Researcher: The target is the copper chaperone PCu(A)C from Hyphomicrobiales. Its site spans several strands and neighbouring loops, faced by a helical minibinder of 78 residues.

Target sequence: MGHPACLLAGLPPVFAAEQGVTLSAPWIRLVISSRPAAGYFDLSNDSDEIHQIVGASSPACGTLMLHRSVSQGGTDRMVLVKSVPVAAHGSVSFAPGGYHLMCMSPAPDLKVGNPVPVTLRFGDGGTLSANFPVRGATGK

Starting binder: DDDDFEYYYHFDNYEDLNIDERARWLILVYKEHFGAEGKAEAAALIRRLSADAIGEALDRLPEMTREEFMALLRRLAA

Predicted starting complex, target first:
Amino acid sequence: MGHPACLLAGLPPVFAAEQGVTLSAPWIRLVISSRPAAGYFDLSNDSDEIHQIVGASSPACGTLMLHRSVSQGGTDRMVLVKSVPVAAHGSVSFAPGGYHLMCMSPAPDLKVGNPVPVTLRFGDGGTLSANFPVRGATGK
Amino acid sequence: DDDDFEYYYHFDNYEDLNIDERARWLILVYKEHFGAEGKAEAAALIRRLSADAIGEALDRLPEMTREEFMALLRRLAA
């Protein structure tokens, strides 16, 4: 009867995961360190409630911001985004040409081949974290 | 600046770029990383590369000096 499984649960070093929300296919495109890098991933929301991504952070970035690429007159513009909704039983994709995380002032440890931690922050205060593999200009 | 928009267009759309667009982006990355020195010779070599060679050059550029990169371009264009 009774095993010390409680001891393992007594030290939660991270904030609880965002209920019903799953992050997959994470990666960062890094071309040259004098320019920002971009973060991509997919989110699915299997819950009955809408969730809002309201921010992101990483020790590998001076600032990590929500951005969206928009086409205007044959050129792309990058627009700061305050939040990104993920509908109940829906999904959102952060992919080249759409939504992305903009990694400003990349840190020296942001290098191709060195995964870096990224944390997403949600409107209800929850977080999701994952290690993002870092890829070069070609996405490899 | 319009150069920033062109850079990010290529950055965001690399997988869909044709060979001329990929070459143009590698030239922009060269200028951004190494400056103007040797740019005319680099551009001439880059325009001779296959799409796969442009990709290799893009991925290796950040790890090289300008002189090493020029040697790579000459080898890839040969």

How do they meet?

Modeller: Binder helix 1 lies against target Arg29, Arg35 to Ala38, and Asp76 to Met78. Helix 2 covers target Val31 and Ile32, and helix 4 meets target Ala137 and Thr138. All structures and binding outcomes here are predicted, and none is measured. Each trial is compared with the parent sequence, the best design so far.

Researcher: The first trial changes glycine 55 to proline in helix 4, where the glycine grazes target Thr138. What happens?

Modeller: The calculation strongly disfavors it. Proline also grazes that threonine, but the binder shifts and loses the salt bridge from its Asp4 to target Arg35. Proline probably distorts the helix.

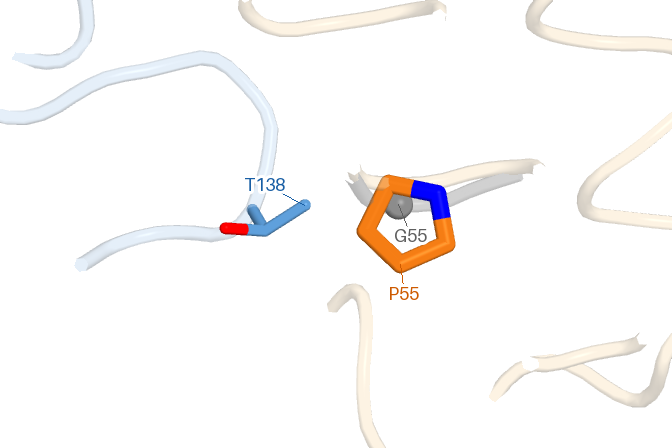
Glycine 55 to proline beside target Thr138, with the old side chain gray, the new one orange and target residues blue. Throughout, dashed lines are the polar contacts of just the one model drawn; the description keeps to bonds found in a majority of the models.

Researcher: Binder Asp59 hydrogen-bonds to the backbone of target Ala137 and Thr138, and to the threonine's side chain. What about aspartate 59 to valine?

Modeller: That is strongly disfavored. Valine only brushes target Thr138, and the binder moves. Its side chain cannot hydrogen-bond, so helix 4 likely loses an anchor.

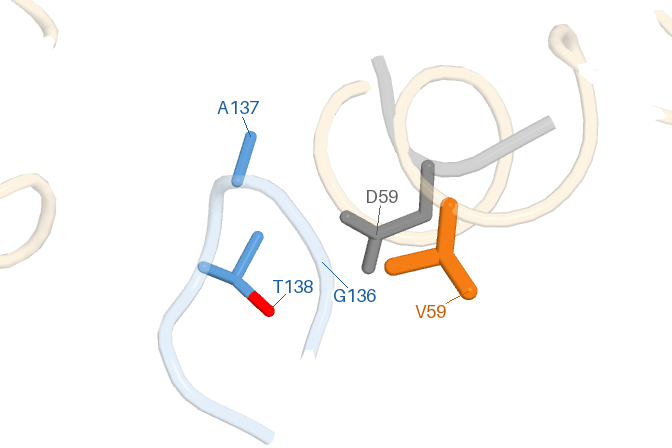
Aspartate 59 to valine, with target Gly136, Ala137 and Thr138.

Researcher: And glutamate 32 to alanine? This helix 2 glutamate rests against target Ile32 and forms a salt bridge with target Arg35.

Modeller: The calculation is indifferent. Alanine makes only glancing contacts, while binder Pro62 now meets target Ile32. That salt bridge appears dispensable.

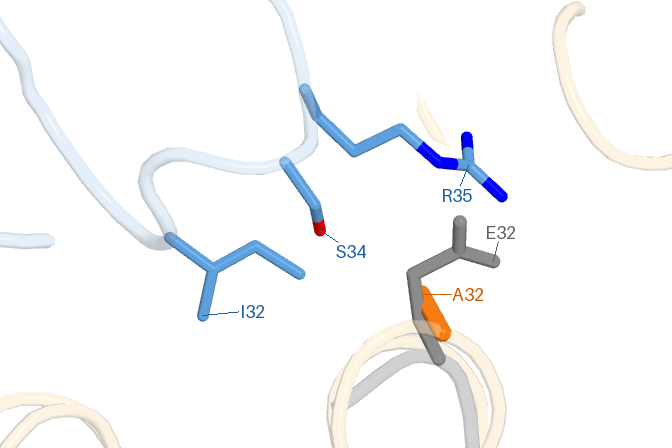
Glutamate 32 to alanine, with target Ile32, Ser34 and Arg35.

Researcher: In helix 1, binder Phe11 lies against target Arg29, Val31, Ala37 and Ala38. How does phenylalanine 11 to alanine fare?

Modeller: It is disfavored. Alanine keeps target Ala37 and gains a backbone hydrogen bond to target Arg29, but its other packing goes and the binder shifts. A methyl group probably fills too little space.

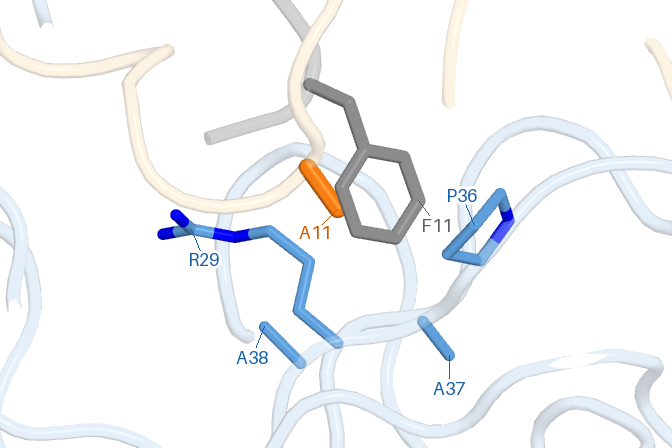
Phenylalanine 11 to alanine near target Arg29, Ala37 and Ala38, with the old binder laid onto the new pose.

Researcher: Suppose tyrosine 9 to arginine comes with aspartate 59 to tyrosine. The old residues contact target Asp76 and the target's Ala137–Thr138 loop, respectively.

Modeller: The pair is heavily disfavored. Both new side chains hardly reach the target, and the loop hydrogen bonds vanish. That loss echoes the valine trial, though either mutation could contribute.

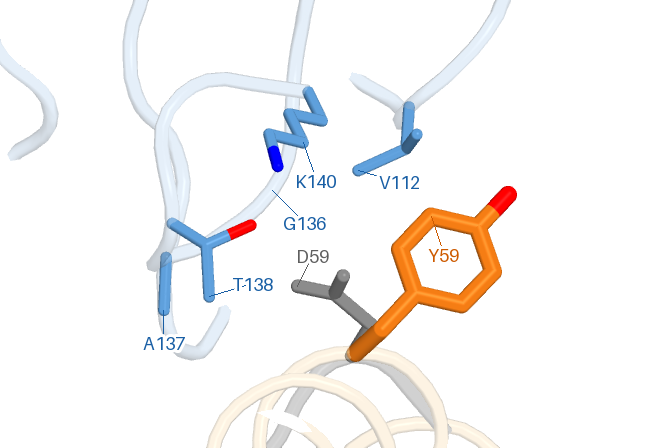
Aspartate 59 to tyrosine, with target Val112, Ala137, Thr138 and Lys140.

Researcher: What of phenylalanine 5 to tyrosine with glycine 55 to methionine? The phenylalanine leans on target Arg77, and the glycine skims target Thr138.

Modeller: Together they are strongly disfavored. The tyrosine has no stable contact, the methionine presses against target Thr138, and binder Glu15 loses its salt bridge to target Arg29. Added bulk at position 55 may disturb the fit, but this trial does not isolate it.

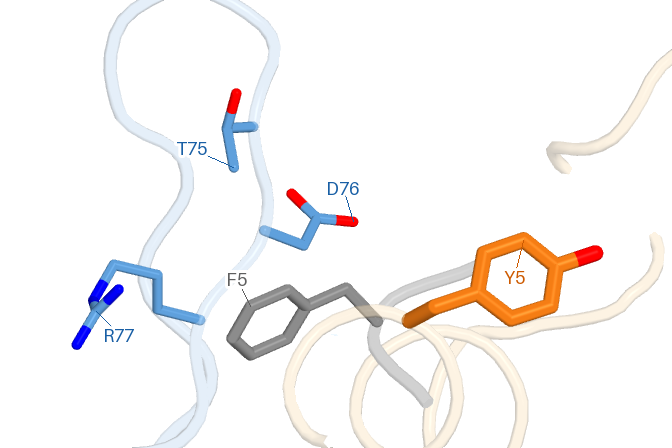
Phenylalanine 5 to tyrosine, with target Thr75, Asp76 and Arg77.

Researcher: Binder His33, in helix 2, touches target Ile32. How about histidine 33 to tyrosine?

Modeller: The calculation disfavors it. Tyrosine keeps that contact and adds a hydrogen bond to the backbone of target Val31, while binder Tyr9 leaves target Asp76. These contacts do not clearly explain the result.

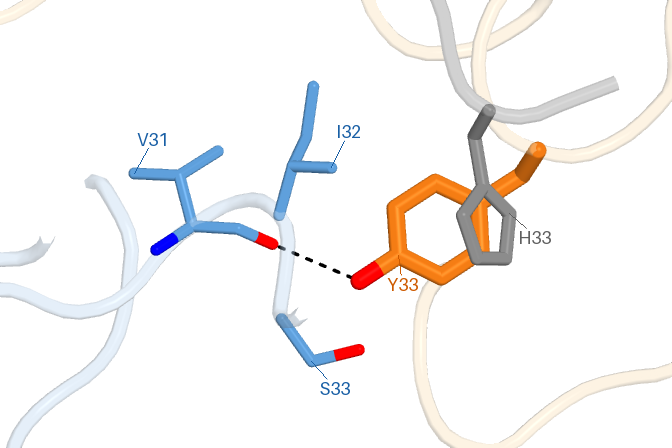
Histidine 33 to tyrosine, with target Val31, Ile32 and Ser33.

Researcher: And tyrosine 8 to arginine, where the helix 1 ring sits against target Pro36 and Met78?

Modeller: It is neither favored nor disfavored. Arginine only grazes target Asp76, but binder Asp12 gains contacts with target Tyr40 and Pro96, perhaps offsetting the lost packing.

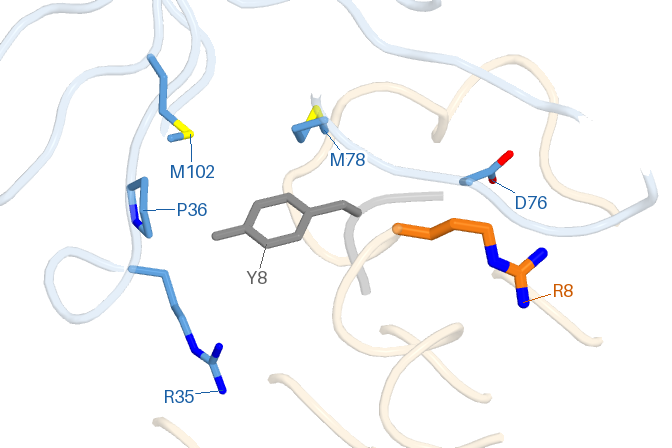
Tyrosine 8 to arginine, with target Pro36, Asp76 and Met78.

Researcher: What does phenylalanine 11 to methionine do, replacing the ring that covers target Arg29, Val31, Ala37 and Ala38?

Modeller: This mutation is favored by the calculation and joins the parent sequence. Methionine lies against target Val31, and its backbone hydrogen-bonds to target Arg29. Binder Tyr8 reaches target Met102 and binder Asp12 bonds to target Tyr40, although binder Asn13 loses its bond to target Asp76. A flexible hydrophobic chain may let helix 1 settle while filling space that alanine cannot.

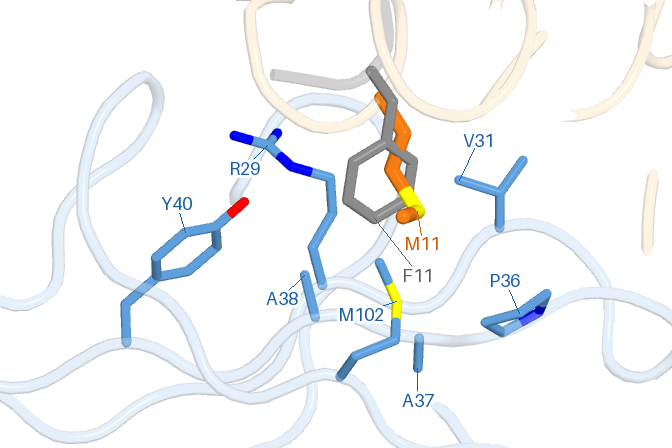
Phenylalanine 11 to methionine, with target Arg29, Val31, Tyr40 and Met102.

Researcher: Next come methionine 11 to arginine and aspartate 59 to asparagine, changing the contacts with target Arg29 and Val31 and with the target's Ala137–Thr138 loop.

Modeller: That combination is disfavored. Asparagine preserves the loop hydrogen bonds, but the binder shifts, and the arginine's backbone pairs with that of target Gly97. A positive charge plausibly sits poorly between the target's Arg29 and nonpolar Val31, though neither mutation is tested alone.

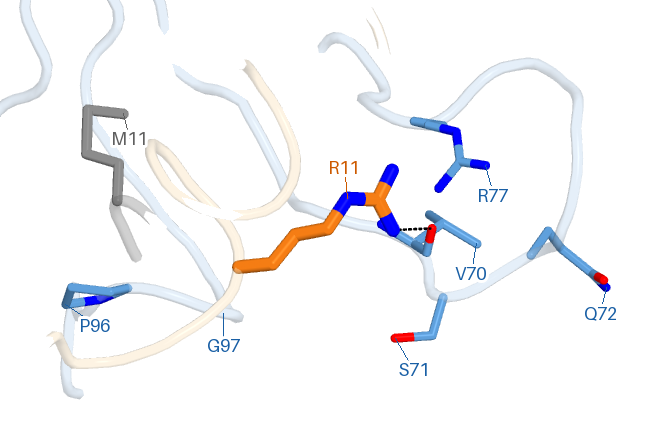
Methionine 11 to arginine near target Arg77, Pro96 and Gly97, with the old binder laid onto the new pose.

Researcher: Binder Phe5 now rests on target Asp76 and Arg77. What about phenylalanine 5 to arginine?

Modeller: It comes out about level with the parent sequence. Arginine lies against the same two residues, suggesting that a ring is not required.

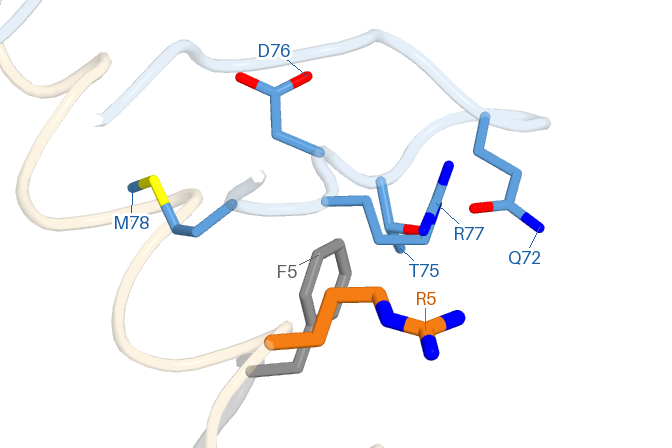
Phenylalanine 5 to arginine, with target Asp76 and Arg77.

Researcher: And tyrosine 14 to aspartate? This helix 1 tyrosine leans against target Thr138.

Modeller: The calculation disfavors it by a wide margin. Aspartate gives up that contact and forms a salt bridge with target Arg29. The new charge pair apparently cannot replace the ring's packing.

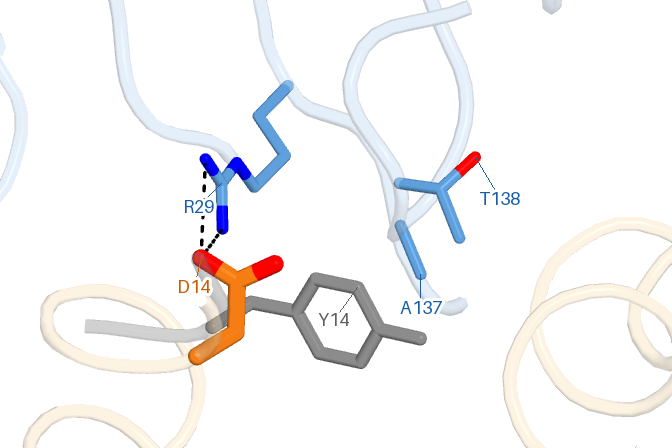
Tyrosine 14 to aspartate, with target Arg29, Ala137 and Thr138.

Researcher: In helix 2, binder Val29 meets target Val31 and Ile32. How does valine 29 to leucine compare?

Modeller: There is no clear preference. Leucine touches both residues too, so this hydrophobic patch seems to tolerate a slightly larger side chain.

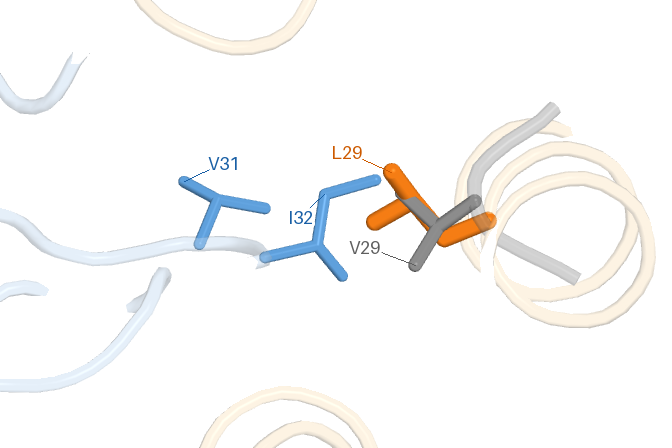
Valine 29 to leucine, with target Val31 and Ile32.

Researcher: Consider tyrosine 9 to histidine with glutamate 15 to arginine. The tyrosine touches target Asp76, and the glutamate pairs with target Arg29.

Modeller: The two together are disfavored. Histidine hydrogen-bonds to target Asp76, but the new arginine finds no lasting partner. Replacing a salt bridge with like charges is a likely cost.

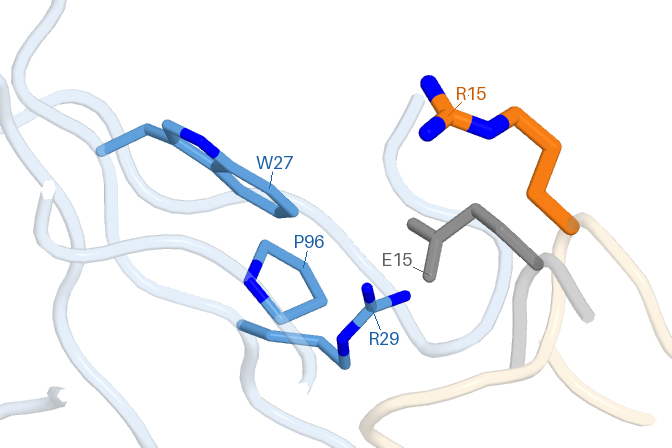
Glutamate 15 to arginine, with target Trp27, Arg29 and Pro96.

Researcher: What about tyrosine 8 to tryptophan with tyrosine 14 to phenylalanine? The first contacts target Met78 and Met102, the second target Thr138.

Modeller: The calculation rates this about the same. Tryptophan keeps both methionines and adds target Pro36, while phenylalanine keeps the threonine. At position 14, the ring seems to matter more than the hydroxyl.

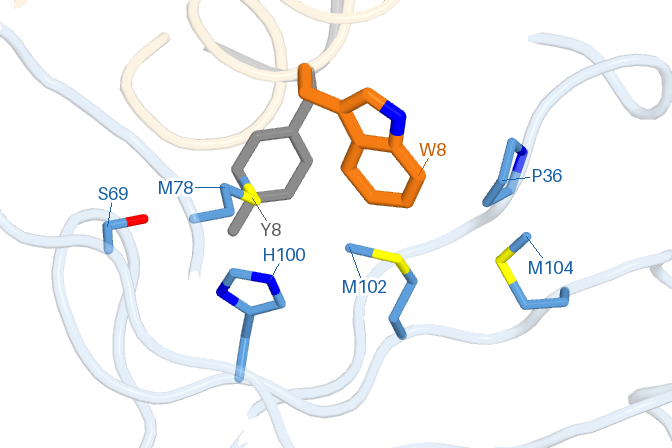
Tyrosine 8 to tryptophan, with target Pro36, Met78 and Met102.

Researcher: And methionine 11 to phenylalanine with histidine 33 to asparagine? The methionine engages target Arg29 and Val31, the histidine target Ile32.

Modeller: This pair is disfavored. Asparagine keeps the isoleucine contact, but the binder shifts, leaving the restored ring with only faint contacts, and binder Tyr8 loses both target methionines. That fits a preference for methionine at position 11, although asparagine may contribute.

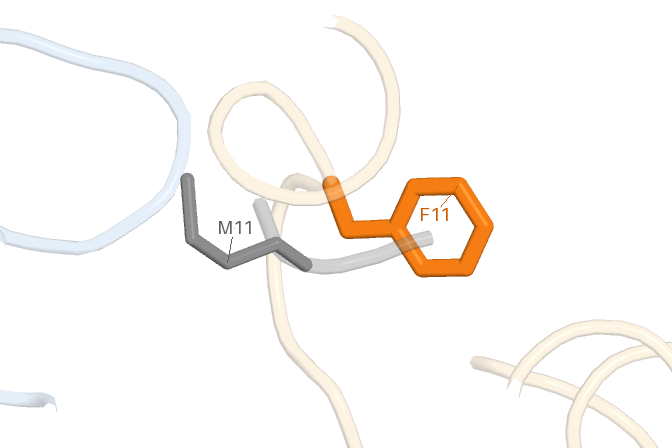
Methionine 11 to phenylalanine, with the old binder laid onto the new pose.

Researcher: Binder Glu15 pairs with target Arg29, and binder Leu58, in helix 4, touches target Ala137. What follows from glutamate 15 to lysine with leucine 58 to tyrosine?

Modeller: The result is strongly disfavored. Tyrosine retains the alanine contact, but lysine has no steady partner, and binder Asp12 loses its bond to target Tyr40. Charge reversal is again a plausible cause, though the bulkier tyrosine cannot be excluded.

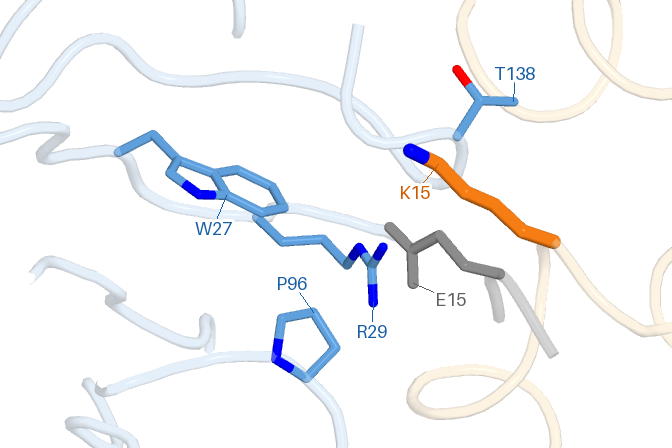
Glutamate 15 to lysine, with target Trp27, Arg29 and Pro96.

Researcher: How about aspartate 12 to asparagine with glutamate 32 to alanine? The aspartate hydrogen-bonds to target Tyr40, Ser69 and the Gly97 backbone, and touches target Pro96. The glutamate pairs with target Arg35.

Modeller: The calculation favors this, and both mutations enter the parent sequence. Asparagine keeps the bond to target Tyr40, bonds backbone to backbone with target Gly97, and rests on target His100. Alanine still touches target Arg35, and binder Tyr9 gains a hydrogen bond to target Asp76. The alanine mutation alone is neutral in the starting binder, which points tentatively to asparagine. Removing a negative charge near target Asp76 may help.

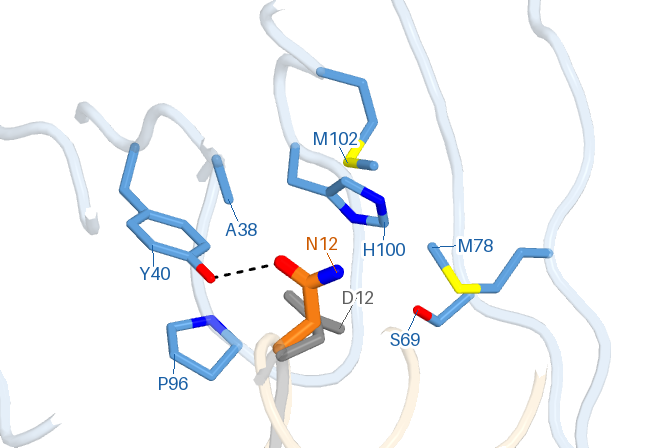
Aspartate 12 to asparagine, with target Tyr40, Ser69, Pro96 and His100.

Researcher: And phenylalanine 5 to tyrosine by itself, where the ring lies against target Asp76 and Arg77?

Modeller: It makes little difference, so the parent sequence stays. Tyrosine keeps the packing and hydrogen-bonds to both residues' backbones, perhaps merely replacing bonds to water. This casts more suspicion on methionine 55 in the earlier pairing, though the parent sequence differs.

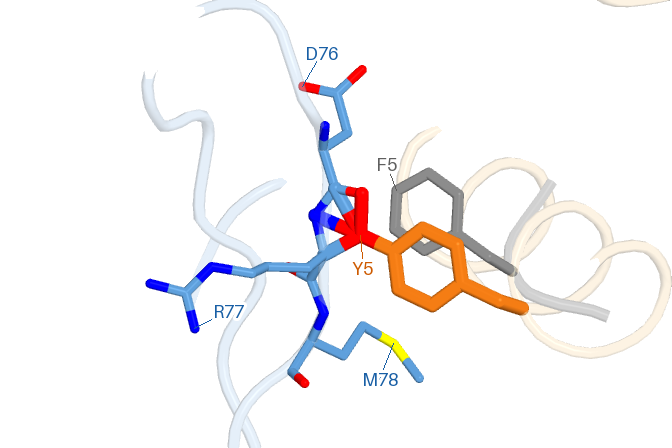
Phenylalanine 5 to tyrosine, with target Asp76, Arg77 and Met78.

Researcher: Which design comes out best overall?

Modeller: The one carrying phenylalanine 11 to methionine, aspartate 12 to asparagine and glutamate 32 to alanine. It is strongly favored over the start, and its interface is predicted with confidence.

Final binder: DDDDFEYYYHMNNYEDLNIDERARWLILVYKAHFGAEGKAEAAALIRRLSADAIGEALDRLPEMTREEFMALLRRLAA

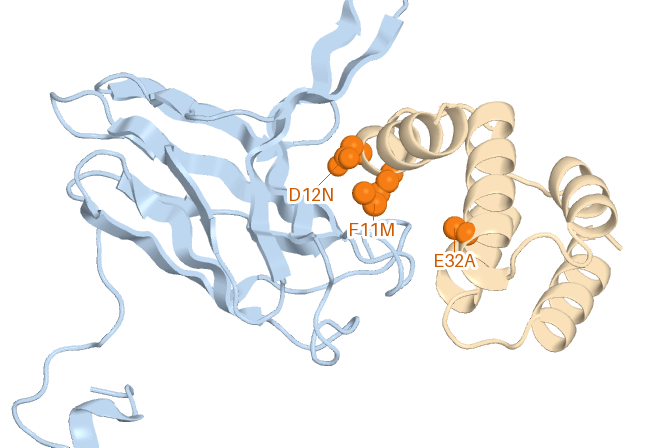
The final complex, with the target pale blue, the binder pale orange and side chains that differ from the start as orange spheres.

Researcher: What does this target want from a binder?

Modeller: On binder helix 1, the predictions favor a flexible hydrophobic Met11 against target Val31, and probably a neutral, hydrogen-bonding Asn12 beside target Tyr40 and His100. They also favor an aromatic ring at position 14 against target Thr138 and, judging from paired mutations, an acid at position 15 facing target Arg29. On helix 4, they favor a side chain like Asp59 that hydrogen-bonds to the target's Ala137–Thr138 loop. Binder positions 5, 8, 29 and 32 are more forgiving.

The predictions argue against proline and possibly bulk at binder position 55, alanine and perhaps arginine at 11, aspartate at 14, positive charge at 15, tyrosine at 33, and losing the hydrogen bonds at 59. An extra hydrogen bond or salt bridge does not by itself improve predicted binding, especially when it costs existing packing.